The surface that this nanobody covered on its target, D,D-heptose 1,7-bisphosphate phosphatase from Oceanospirillales, was built mainly from two helices, the short loop joining them and a longer loop nearby. It offered a largely nonpolar patch, exposed backbone for hydrogen bonding and several acidic side chains. All structures and binding changes described here were computational predictions, not experimental observations.

Target sequence: MPSAQKLVILDRDGVINQDSDAYVKSLDEWIPYTSSIHAIARLSKAGFTVAVATNQSGISRGYYAIATLEAMHSRLHQLVSQAGGKIAYVAVCPHGPDDNCECRKPKPGLLDEIRHALQLETLEGSWMVGDSLRDLEAGESRGCQPILVRTGKGRLTEAQGKGLENVRVFENLQAFTDWLLSK

Starting nanobody: QVQLVESGGGVVQAGGSLRLSCAASGSNFRTSVLAWYRQAPGNVRRLVAAIPPSGSGANYEDSVRGRFTISRDNAENTVSLQMNSLKPEDTAIYYCNVQSFSRTGPRMWQSWGQGTQVTVSS

Folding the sequences together gives this model.
């Protein structure tokens, strides 16, 4: 049975794959960090459940379609599987900031969707890994332990300093994984 | 489930024009993102153009920008693709796509048409 203490929730852009100021709009623009793919596999092999929570407003803006996003996530599942790991669930918010939805981070709707999909009563004690404050705030609202990585927007987030009093910071997902698995 | 019917495909010489149309039944397009995709033999289906619910801010694949125009008619539940200055590399099966979203939650769904062949001869 999955447990919250063995759950790691990841942002996608800037954590798993290279971020883009102009959106990741096609499979050709989706460039995974090899170290992140291997880190996910290592977490899986160590008995952690890995899930993804991603804001994808490019969908509602019409920059790319659901099928394009599905192709990216199919490739992600393939790469992780080839490395011996598994991603248990990918939660996506298609809305923009002005759509007044319940799922766009920092709101916790994607995390609630993950909790439901994994049949957990709580996310308390799980890990939330992101490159921006909105990721960490979404996680904290549900009792996740916030982790900032310096990839993507993470150096900018760290330099701004706000809201990071209880946040461990790592160079990338691989460095977080090294730390977590050495405990 | 939305049923989508494409029309307007065919054979045309390079430099020519075609207009594709797609009509929906069973559902309203008003709040959906509408798109055209194409698939050449041996290739994956790729986005050609997409138009958001507002009708402004359409997005195009780089190779068709300036030559193709996507438009929507919410009253008639149709999306169209005007294709000008056609090239042999535009030859593909063209698919209509409708993307819909929950207003407040994360639910998404999409529908595809059956496809219409466009063949551009030199």
């Amino acid at each position: 049975m999955p447990s919250a203490q063995k759950l790691v929730i990841l942002d996608r852009d800037g954590v798993i794959n290279q971020d883009s100021d102009a959106y990741v709009k096609s499979l050709d623009e989706w460039i995974p960090y090899t170290s992140s793919i291997h880190a996910i596999a290592r977490l899986s092999k160590a008995g952690f459940t890995v899930a993804v929570a991603t804001n994808q407003s490019g969908i509602s803006r019409g920059y790319y379609a659901i099928a394009t996003l599905e192709a990216m996530h199919s490739r992600l599942h393939q790469l992780v599987s080839q490395a011996g790991g598994k991603i248990a669930y990918v939660a996506v918010c298609p809305h923009g900031p002005d759509d007044n939805c319940e799922c766009r981070k920092p709101k916790p709707g994607l995390l609630d969707e993950i909790r439901h999909a994994l049949q957990l009563e709580t996310l308390e004690g799980s890990w939330m890994v992101g490159d921006s404050l909105r990721d960490l705030e979404a996680g904290e609202s549900r009792g996740c332990q916030p982790i900032l990585v310096r990839t993507g927007k993470g150096r900018l987030t760290e330099a701004q300093g706000k809201g990071l009093e209880n946040v461990r910071v790592f160079e990338n997902l691989q460095a977080f994984t090294d730390w977590l698995l050495s405990k | 489930q939305v049923q989508l019917v494409e029309s307007g495909g065919g054979v045309v010489q390079a430099g020519g024009s075609l207009r594709l149309s797609c009509a929906a039944s069973g559902s309203n397009f008003r709040t959906s993102v509408l798109a055209w995709y194409r698939q050449a033999p041996g290739n994956v289906r790729r986005l050609v153009a997409a138009i958001p619910p507002s009708g402004s801010g359409a997005n195009y694949e780089d190779s068709v920008r300036g030559r193709f125009t996507i438009s929507r008619d919410n009253a008639e539940n149709t999306v169209s693709l005007q294709m000008n200055s056609l090239k042999p590399e535009d030859t593909a099966i063209y698919y209509c796509n409708v993307q819909s979203f929950s207003r407040t939650g994360p639910r998404m769904w999409q529908s595809w048409g059956q496809g219409t062949q466009v063949t551009v001869s030199s």

Residues were numbered sequentially along each chain, not by an antibody scheme. Each mutant was compared with its parent, the best design up to that point.

## Mutant 1: Met108

Met108→Phe altered CDR3, the binder's third binding loop, where methionine lay against target Ile66, Val92 and Pro94. In the predictions, the replacement appeared to compromise binding, and the parent was kept. The mutant could not be placed reliably on the target. A rigid ring may have fitted this nonpolar patch less well than a flexible chain.

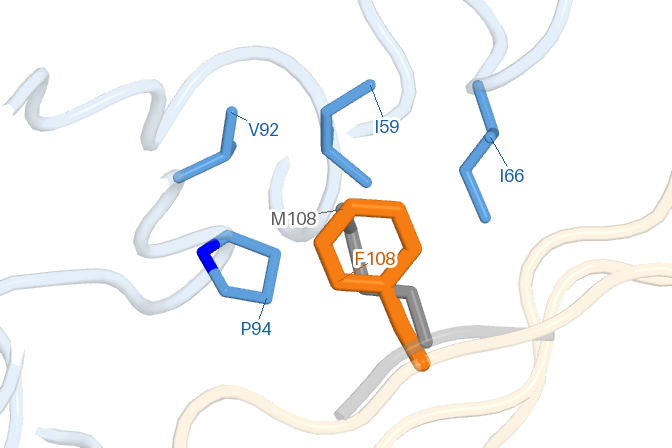
Met108→Phe near target Ile59, Ile66, Val92 and Pro94, with the old side chain gray, the new one orange and target residues blue. Only one of the repeated predictions is pictured each time, with dashes for its possible hydrogen bonds; the description keeps to bonds found in a majority of the models.

## Mutant 2: Ala50, Phe101, Gly105 and Pro106

Ala50→Pro in CDR2 came with Phe101→Asn, Gly105→Val and Pro106→Asp in CDR3. The alanine had grazed target Gly62, and the phenylalanine had covered target Ile59, Ser60, Ile66 and Pro94. The glycine backbone had hydrogen-bonded to target His95, and the proline had rested on target Cys103.

As modelled, the set probably impaired binding severely, and it was dropped. No dependable complex emerged. Trading nonpolar packing for polar groups was a plausible cause, but no single replacement could be blamed.

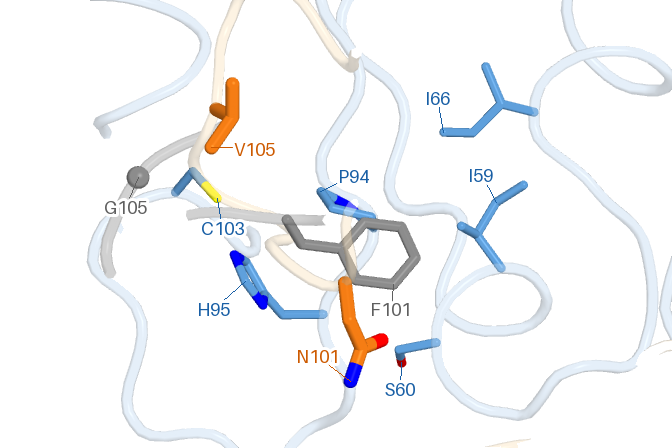
Phe101→Asn and Gly105→Val, overlaid on the parent's pose, with target Ile59, Ser60, Ile66, Pro94, His95 and Cys103.

## Mutant 3: Phe101

Phe101→Leu removed the ring that had spanned target Ile59, Ser60, Ile66 and Pro94. The binder bearing it was predicted to perform like the parent, which was retained. Leucine reached only Ser60 and Pro94 of that group, while binder Gln110 gained packing on target Ala67. A smaller hydrophobic side chain apparently sufficed here.

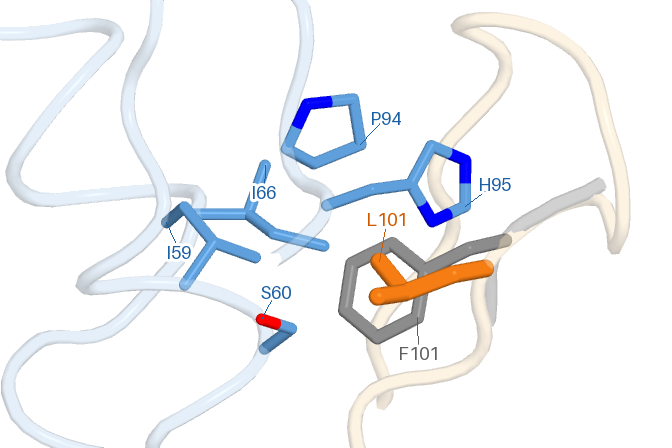
Phe101→Leu with target Ile59, Ser60, Ile66, Pro94 and His95.

## Mutant 4: Gln99

Gln99→Glu changed a CDR3 residue that had packed against target Ala65 and Ile66 and hydrogen-bonded to the latter's backbone. The calculations suggested a large loss of binding, so glutamine stayed. The mutant's placement was uncertain, but chemistry offered an explanation. An amide can donate a hydrogen bond to a backbone carbonyl, whereas a similarly shaped carboxylate cannot, and its charge is costly to bury.

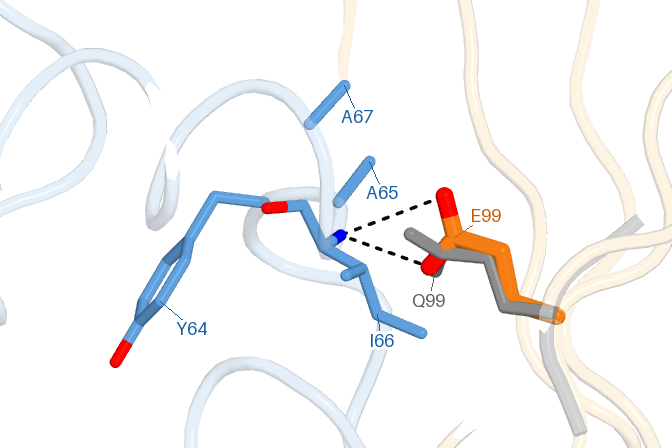
Gln99→Glu with target Tyr64, Ala65, Ile66 and Ala67.

## Mutant 5: Thr31

Thr31→Arg lay in CDR1, where threonine had made no consistent contact with the target. By prediction, it probably improved binding, and this mutant became the parent. Arginine made no lasting contact either, although binder Gln110 now leaned on target Ala67. The contacts did not explain the gain, since the same extra packing had brought no net benefit with Phe101→Leu.

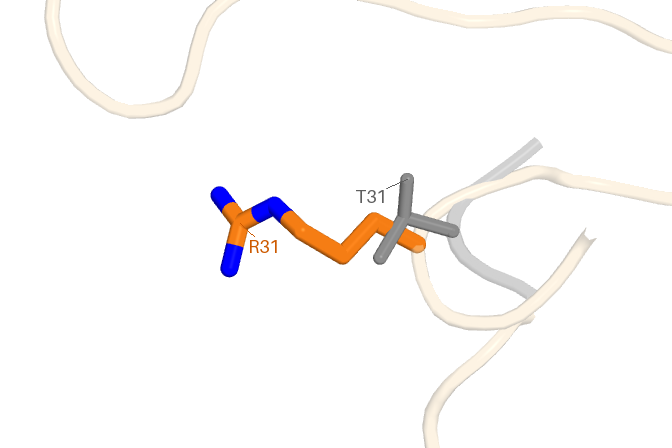
Thr31→Arg, with no target residue near enough to be drawn.

## Mutant 6: Val33, Ser102, Gly105 and Pro106

Val33→Asn in CDR1 accompanied Ser102→Pro, Gly105→Asp and Pro106→Glu in CDR3. The valine had touched target Ser60, the serine and glycine backbones had bonded to target His95, and the proline had met target Cys103 and Glu113.

This binder fell far short of the parent in predicted binding and was discarded. It had no trustworthy bound structure. Proline lacks a backbone NH, and the two new acids may have been repelled by target glutamates, but these effects could not be separated.

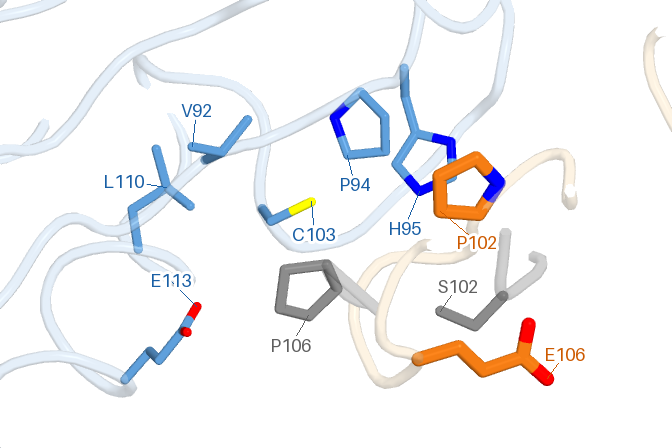
Pro106→Glu and Ser102→Pro, overlaid on the parent's pose, with target Val92, Pro94, His95, Cys103, Leu110 and Glu113.

## Mutant 7: Gly105

Gly105→Asp was made alone, at the glycine whose backbone had bonded to target His95. In the computation it appeared to weaken binding greatly, and the parent stood. Aspartate only brushed target His95 and Cys103, the hydrogen bond was gone, and binder Pro106 lost its contact with target Glu113. A negative charge was perhaps unwelcome beside the target loop carrying Asp99 and Glu102.

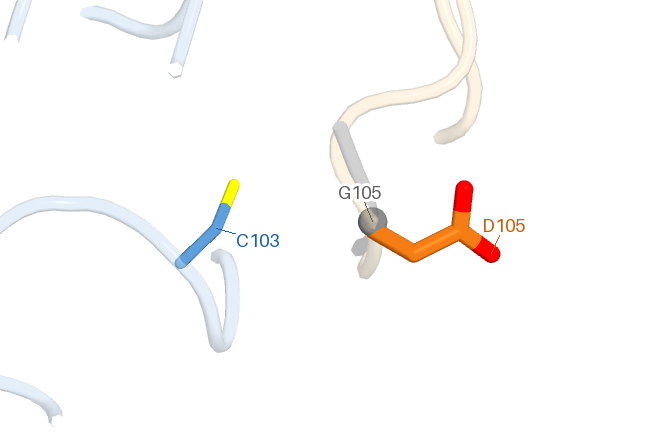
Gly105→Asp with target Cys103.

## Mutant 8: Gln99 and Gly105

Gln99→Glu was paired with Gly105→Gln. In this parent, Gln99 had bonded to the backbone of target Tyr64 and Ile66 and lain against Ala65 and Ile66, while the glycine had bonded to target His95. The pair probably caused a steep fall in predicted binding and was not kept. No reliable arrangement was found. Gln99→Glu had been very damaging alone, so the result said little about glutamine at position 105.

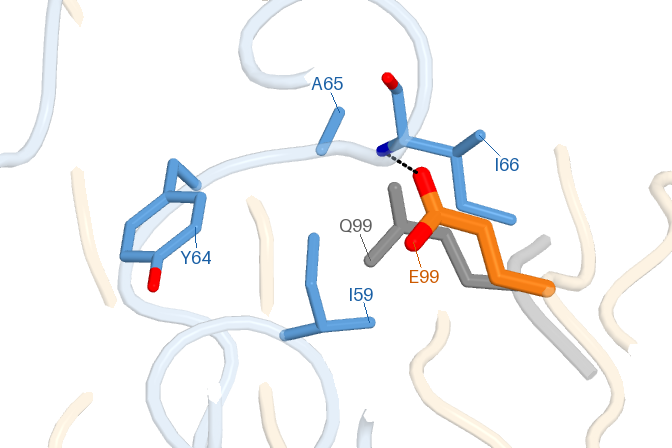
Gln99→Glu with target Ile59, Tyr64, Ala65 and Ile66.

## Mutant 9: Gln99 and Pro106

Gln99→Asn shortened the amide that had bonded to the backbone of target Tyr64 and Ile66, and Pro106→Ser replaced the ring resting on target Cys103 and Glu113. The binder bearing both was predicted to outperform the parent, and both were carried forward with Arg31.

Asn99 kept the bond to target Ile66 and the packing on Ala65 and Ile66, though not the Tyr64 bond. Ser106 still touched target Cys103 and added a hydrogen bond to Glu113, while binder Trp112 lost contact with target Ala65. A hydroxyl is a good partner for a carboxylate, which may have outweighed the losses, but neither replacement was tested alone.

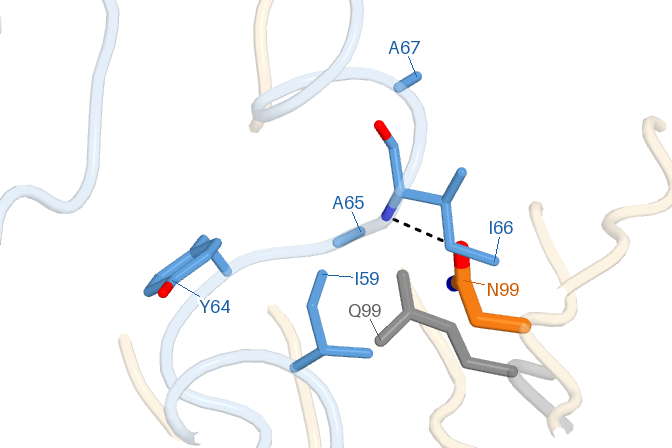
Gln99→Asn with target Ile59, Tyr64, Ala65, Ile66 and Ala67.

## Mutant 10: Phe101 and Ser106

Phe101→Tyr came with Ser106→Arg. The phenylalanine had covered target Ile59, Ser60, Pro94 and His95, and the serine had engaged target Cys103 and Glu113. The modelling pointed to much weaker binding, and neither was adopted.

Tyrosine kept the ring's contacts, while arginine lay against target Glu113 without the hydrogen bond or the Cys103 contact. Placing an opposite charge nearby had not produced a salt bridge. The cost may have come from arginine's bulk, from burying the tyrosine hydroxyl, or from both.

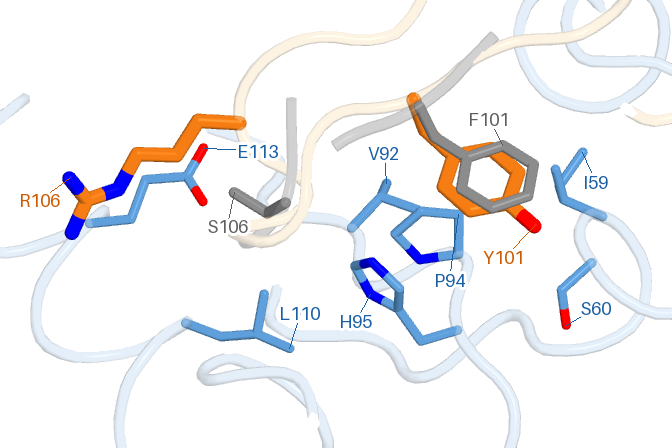
Phe101→Tyr and Ser106→Arg with target Ile59, Ser60, Val92, Pro94, His95, Leu110 and Glu113.

## Mutant 11: Val33 and Asn99

Val33→Tyr changed a residue that had touched target Ser60 and Gly62, and Asn99→His changed the amide bonded to target Ile66. Together they probably impaired binding, as computed, and the parent remained.

Tyrosine kept valine's contacts and bonded to the backbone of target Ser60, and binder Arg46 regained a salt bridge with target Asp28 that the starting design had made. Histidine still met target Ala65 and Ile66 but lacked the backbone bond, a loss that may have outweighed those gains.

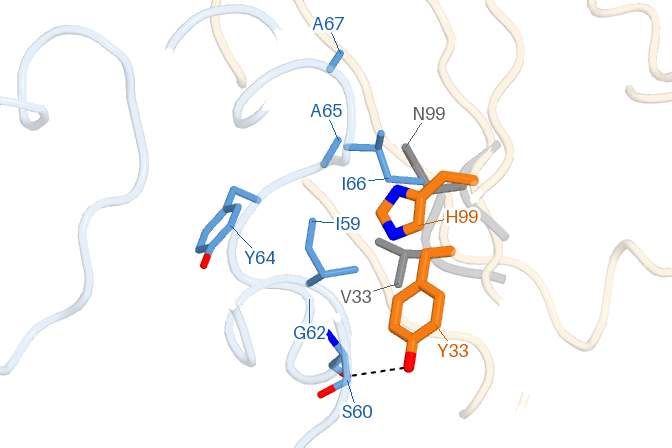
Asn99→His and Val33→Tyr with target Ile59, Ser60, Gly62 and Tyr64 through Ala67.

## Mutant 12: Val33, Ala50, Asn99 and Trp109

This mutant combined Val33→Phe, Ala50→Ser, Asn99→Trp and, also in CDR3, Trp109→Ile. The valine had contacted target Ser60 and Gly62, and the asparagine target Ala65 and Ile66. The alanine and tryptophan had only skimmed target Gly62 and Ile66, respectively.

The resulting binder was predicted to underperform the parent by a wide margin and was set aside. Its position on the target was unresolved. Two large rings replacing compact side chains may have crowded the interface.

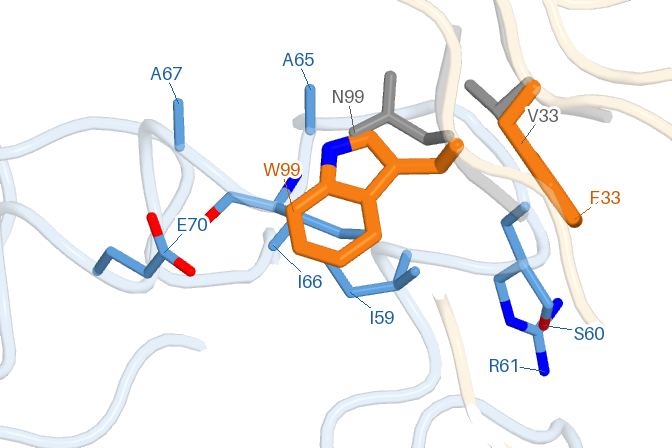
Val33→Phe and Asn99→Trp, overlaid on the parent's pose, with target Ile59 through Arg61, Ala65 through Ala67, and Glu70.

## Mutant 13: Gly105

Gly105→Tyr put a large ring where the glycine backbone had bonded to target His95. In the predictions it appeared to be neutral, and glycine was retained. Tyrosine settled against target Glu102, the backbone of binder Arg103 picked up a bond to target His95, and binder Arg46 paired with target Asp28. These contacts may have compensated for the lost bond, suggesting that size alone had not been aspartate's problem here.

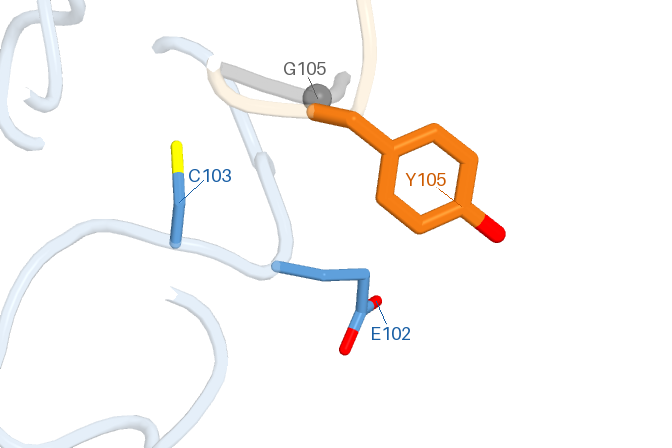
Gly105→Tyr with target Glu102 and Cys103.

## Mutant 14: Asn59 and Gly105

Asn59→Gln lengthened a CDR2 residue that had lain on target Tyr63 and bonded to its backbone, while Gly105→Thr altered a partner of target His95. By calculation, the pair probably impaired binding heavily, and it was rejected. No credible complex was obtained. The longer amide may have overshot its partner, or branched threonine may have strained the loop.

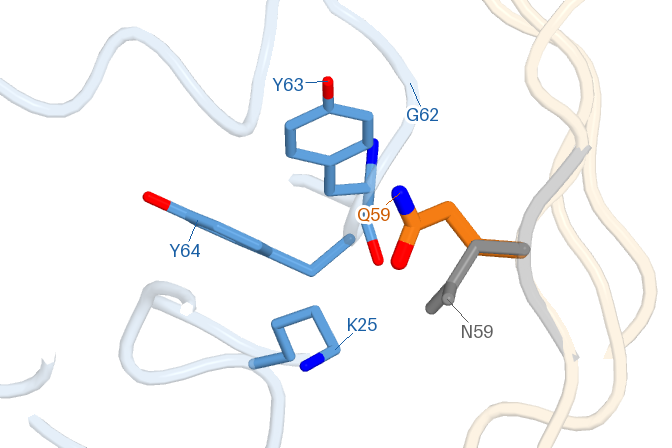
Asn59→Gln, overlaid on the parent's pose, with target Lys25, Gly62, Tyr63 and Tyr64.

## Mutant 15: Asn28, Ala58, Arg103 and Gln110

Asn28→Asp in CDR1 and Ala58→Thr in CDR2 changed binder residues without stable target contacts. They came with Arg103→Gln and Gln110→Asp in CDR3. The arginine had grazed target His95 and Asp99, and Gln110 had packed against target Ile66 and hydrogen-bonded to target Glu70. The binder bearing all four outperformed the parent in predicted binding and replaced it.

Binder Asp28 and Thr58 still had no regular partners, and Gln103 lightly touched target His95, Asp99 and Cys101. Asp110 kept the packing on target Ile66 but sat near the like charge of Glu70, normally a penalty. Binder Met108 gained contact with target Ile59, which may have helped, but the contacts did not clearly explain the improvement.

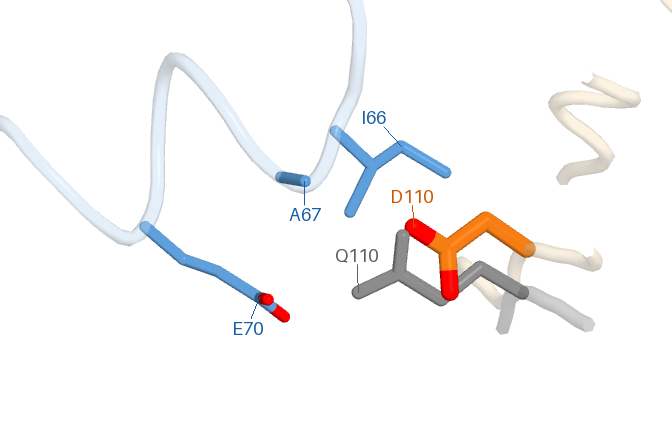
Gln110→Asp with target Ile66, Ala67 and Glu70.

## Mutant 16: Asn97, Asn99, Ser102 and Gly105

Asn97→His, Asn99→Phe, Ser102→His and Gly105→Pro all fell in CDR3. Asn97 had scarcely reached target Ala65, Asn99 had bonded to target Ile66, and the other two had bonded through their backbones to target His95. The set appeared to compromise computed binding severely, and the parent was kept. The mutant had no well-defined placement. Losing the amide at 99 and stiffening the loop with proline were both plausible causes.

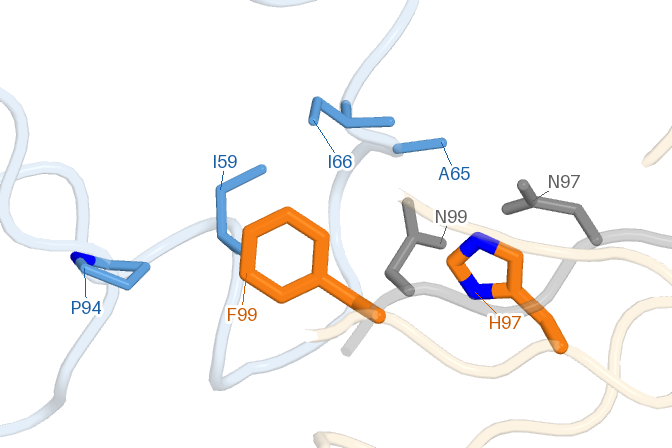
Asn99→Phe and Asn97→His with target Ile59, Ala65, Ile66 and Pro94.

## What the predictions favored

Mutant 15 was the best design overall, with predicted binding far better than at the start and a confidently modelled interface. It carried Asn28→Asp, Thr31→Arg, Ala58→Thr, Gln99→Asn, Arg103→Gln, Pro106→Ser and Gln110→Asp.

Final nanobody: QVQLVESGGGVVQAGGSLRLSCAASGSDFRRSVLAWYRQAPGNVRRLVAAIPPSGSGTNYEDSVRGRFTISRDNAENTVSLQMNSLKPEDTAIYYCNVNSFSQTGSRMWDSWGQGTQVTVSS

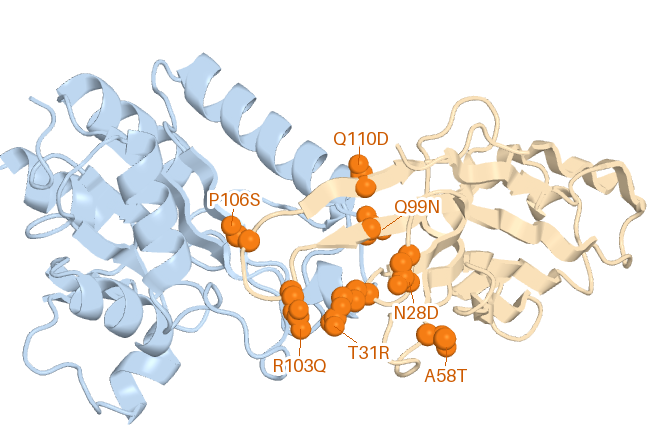
The final complex, with the target pale blue, the binder pale orange and side chains that differ from the start as orange spheres.

CDR3 carried most of the interface. The predictions favored a neutral amide at binder position 99 for the backbone of target Ile66, phenylalanine or leucine at 101 over target Ser60 and Pro94, and flexible methionine at 108 against target Ile59, Ile66, Val92 and Pro94. Serine at 106, adopted together with Asn99, supplied a small hydrogen-bond donor for target Glu113. Loop shape seemed to matter too, since the backbones of binder Ser102 and Gly105 bonded to target His95, and that of Thr104 to the backbone of target Glu102.

Around this core, binder Val33, Ala50 and Asn59 covered target Ser60, Gly62 and Tyr63. Framework residues Tyr37, Arg46 and Trp112 met target Ala65, Asp28 and Ala67, respectively. Arginine was favored at binder position 31 without an evident partner.

The predictions argued most directly against acids at binder positions 99 and 105 and phenylalanine at 108. Less certainly, because these came only in combinations, they disfavored rings at 33 and 99 and charged side chains at 106.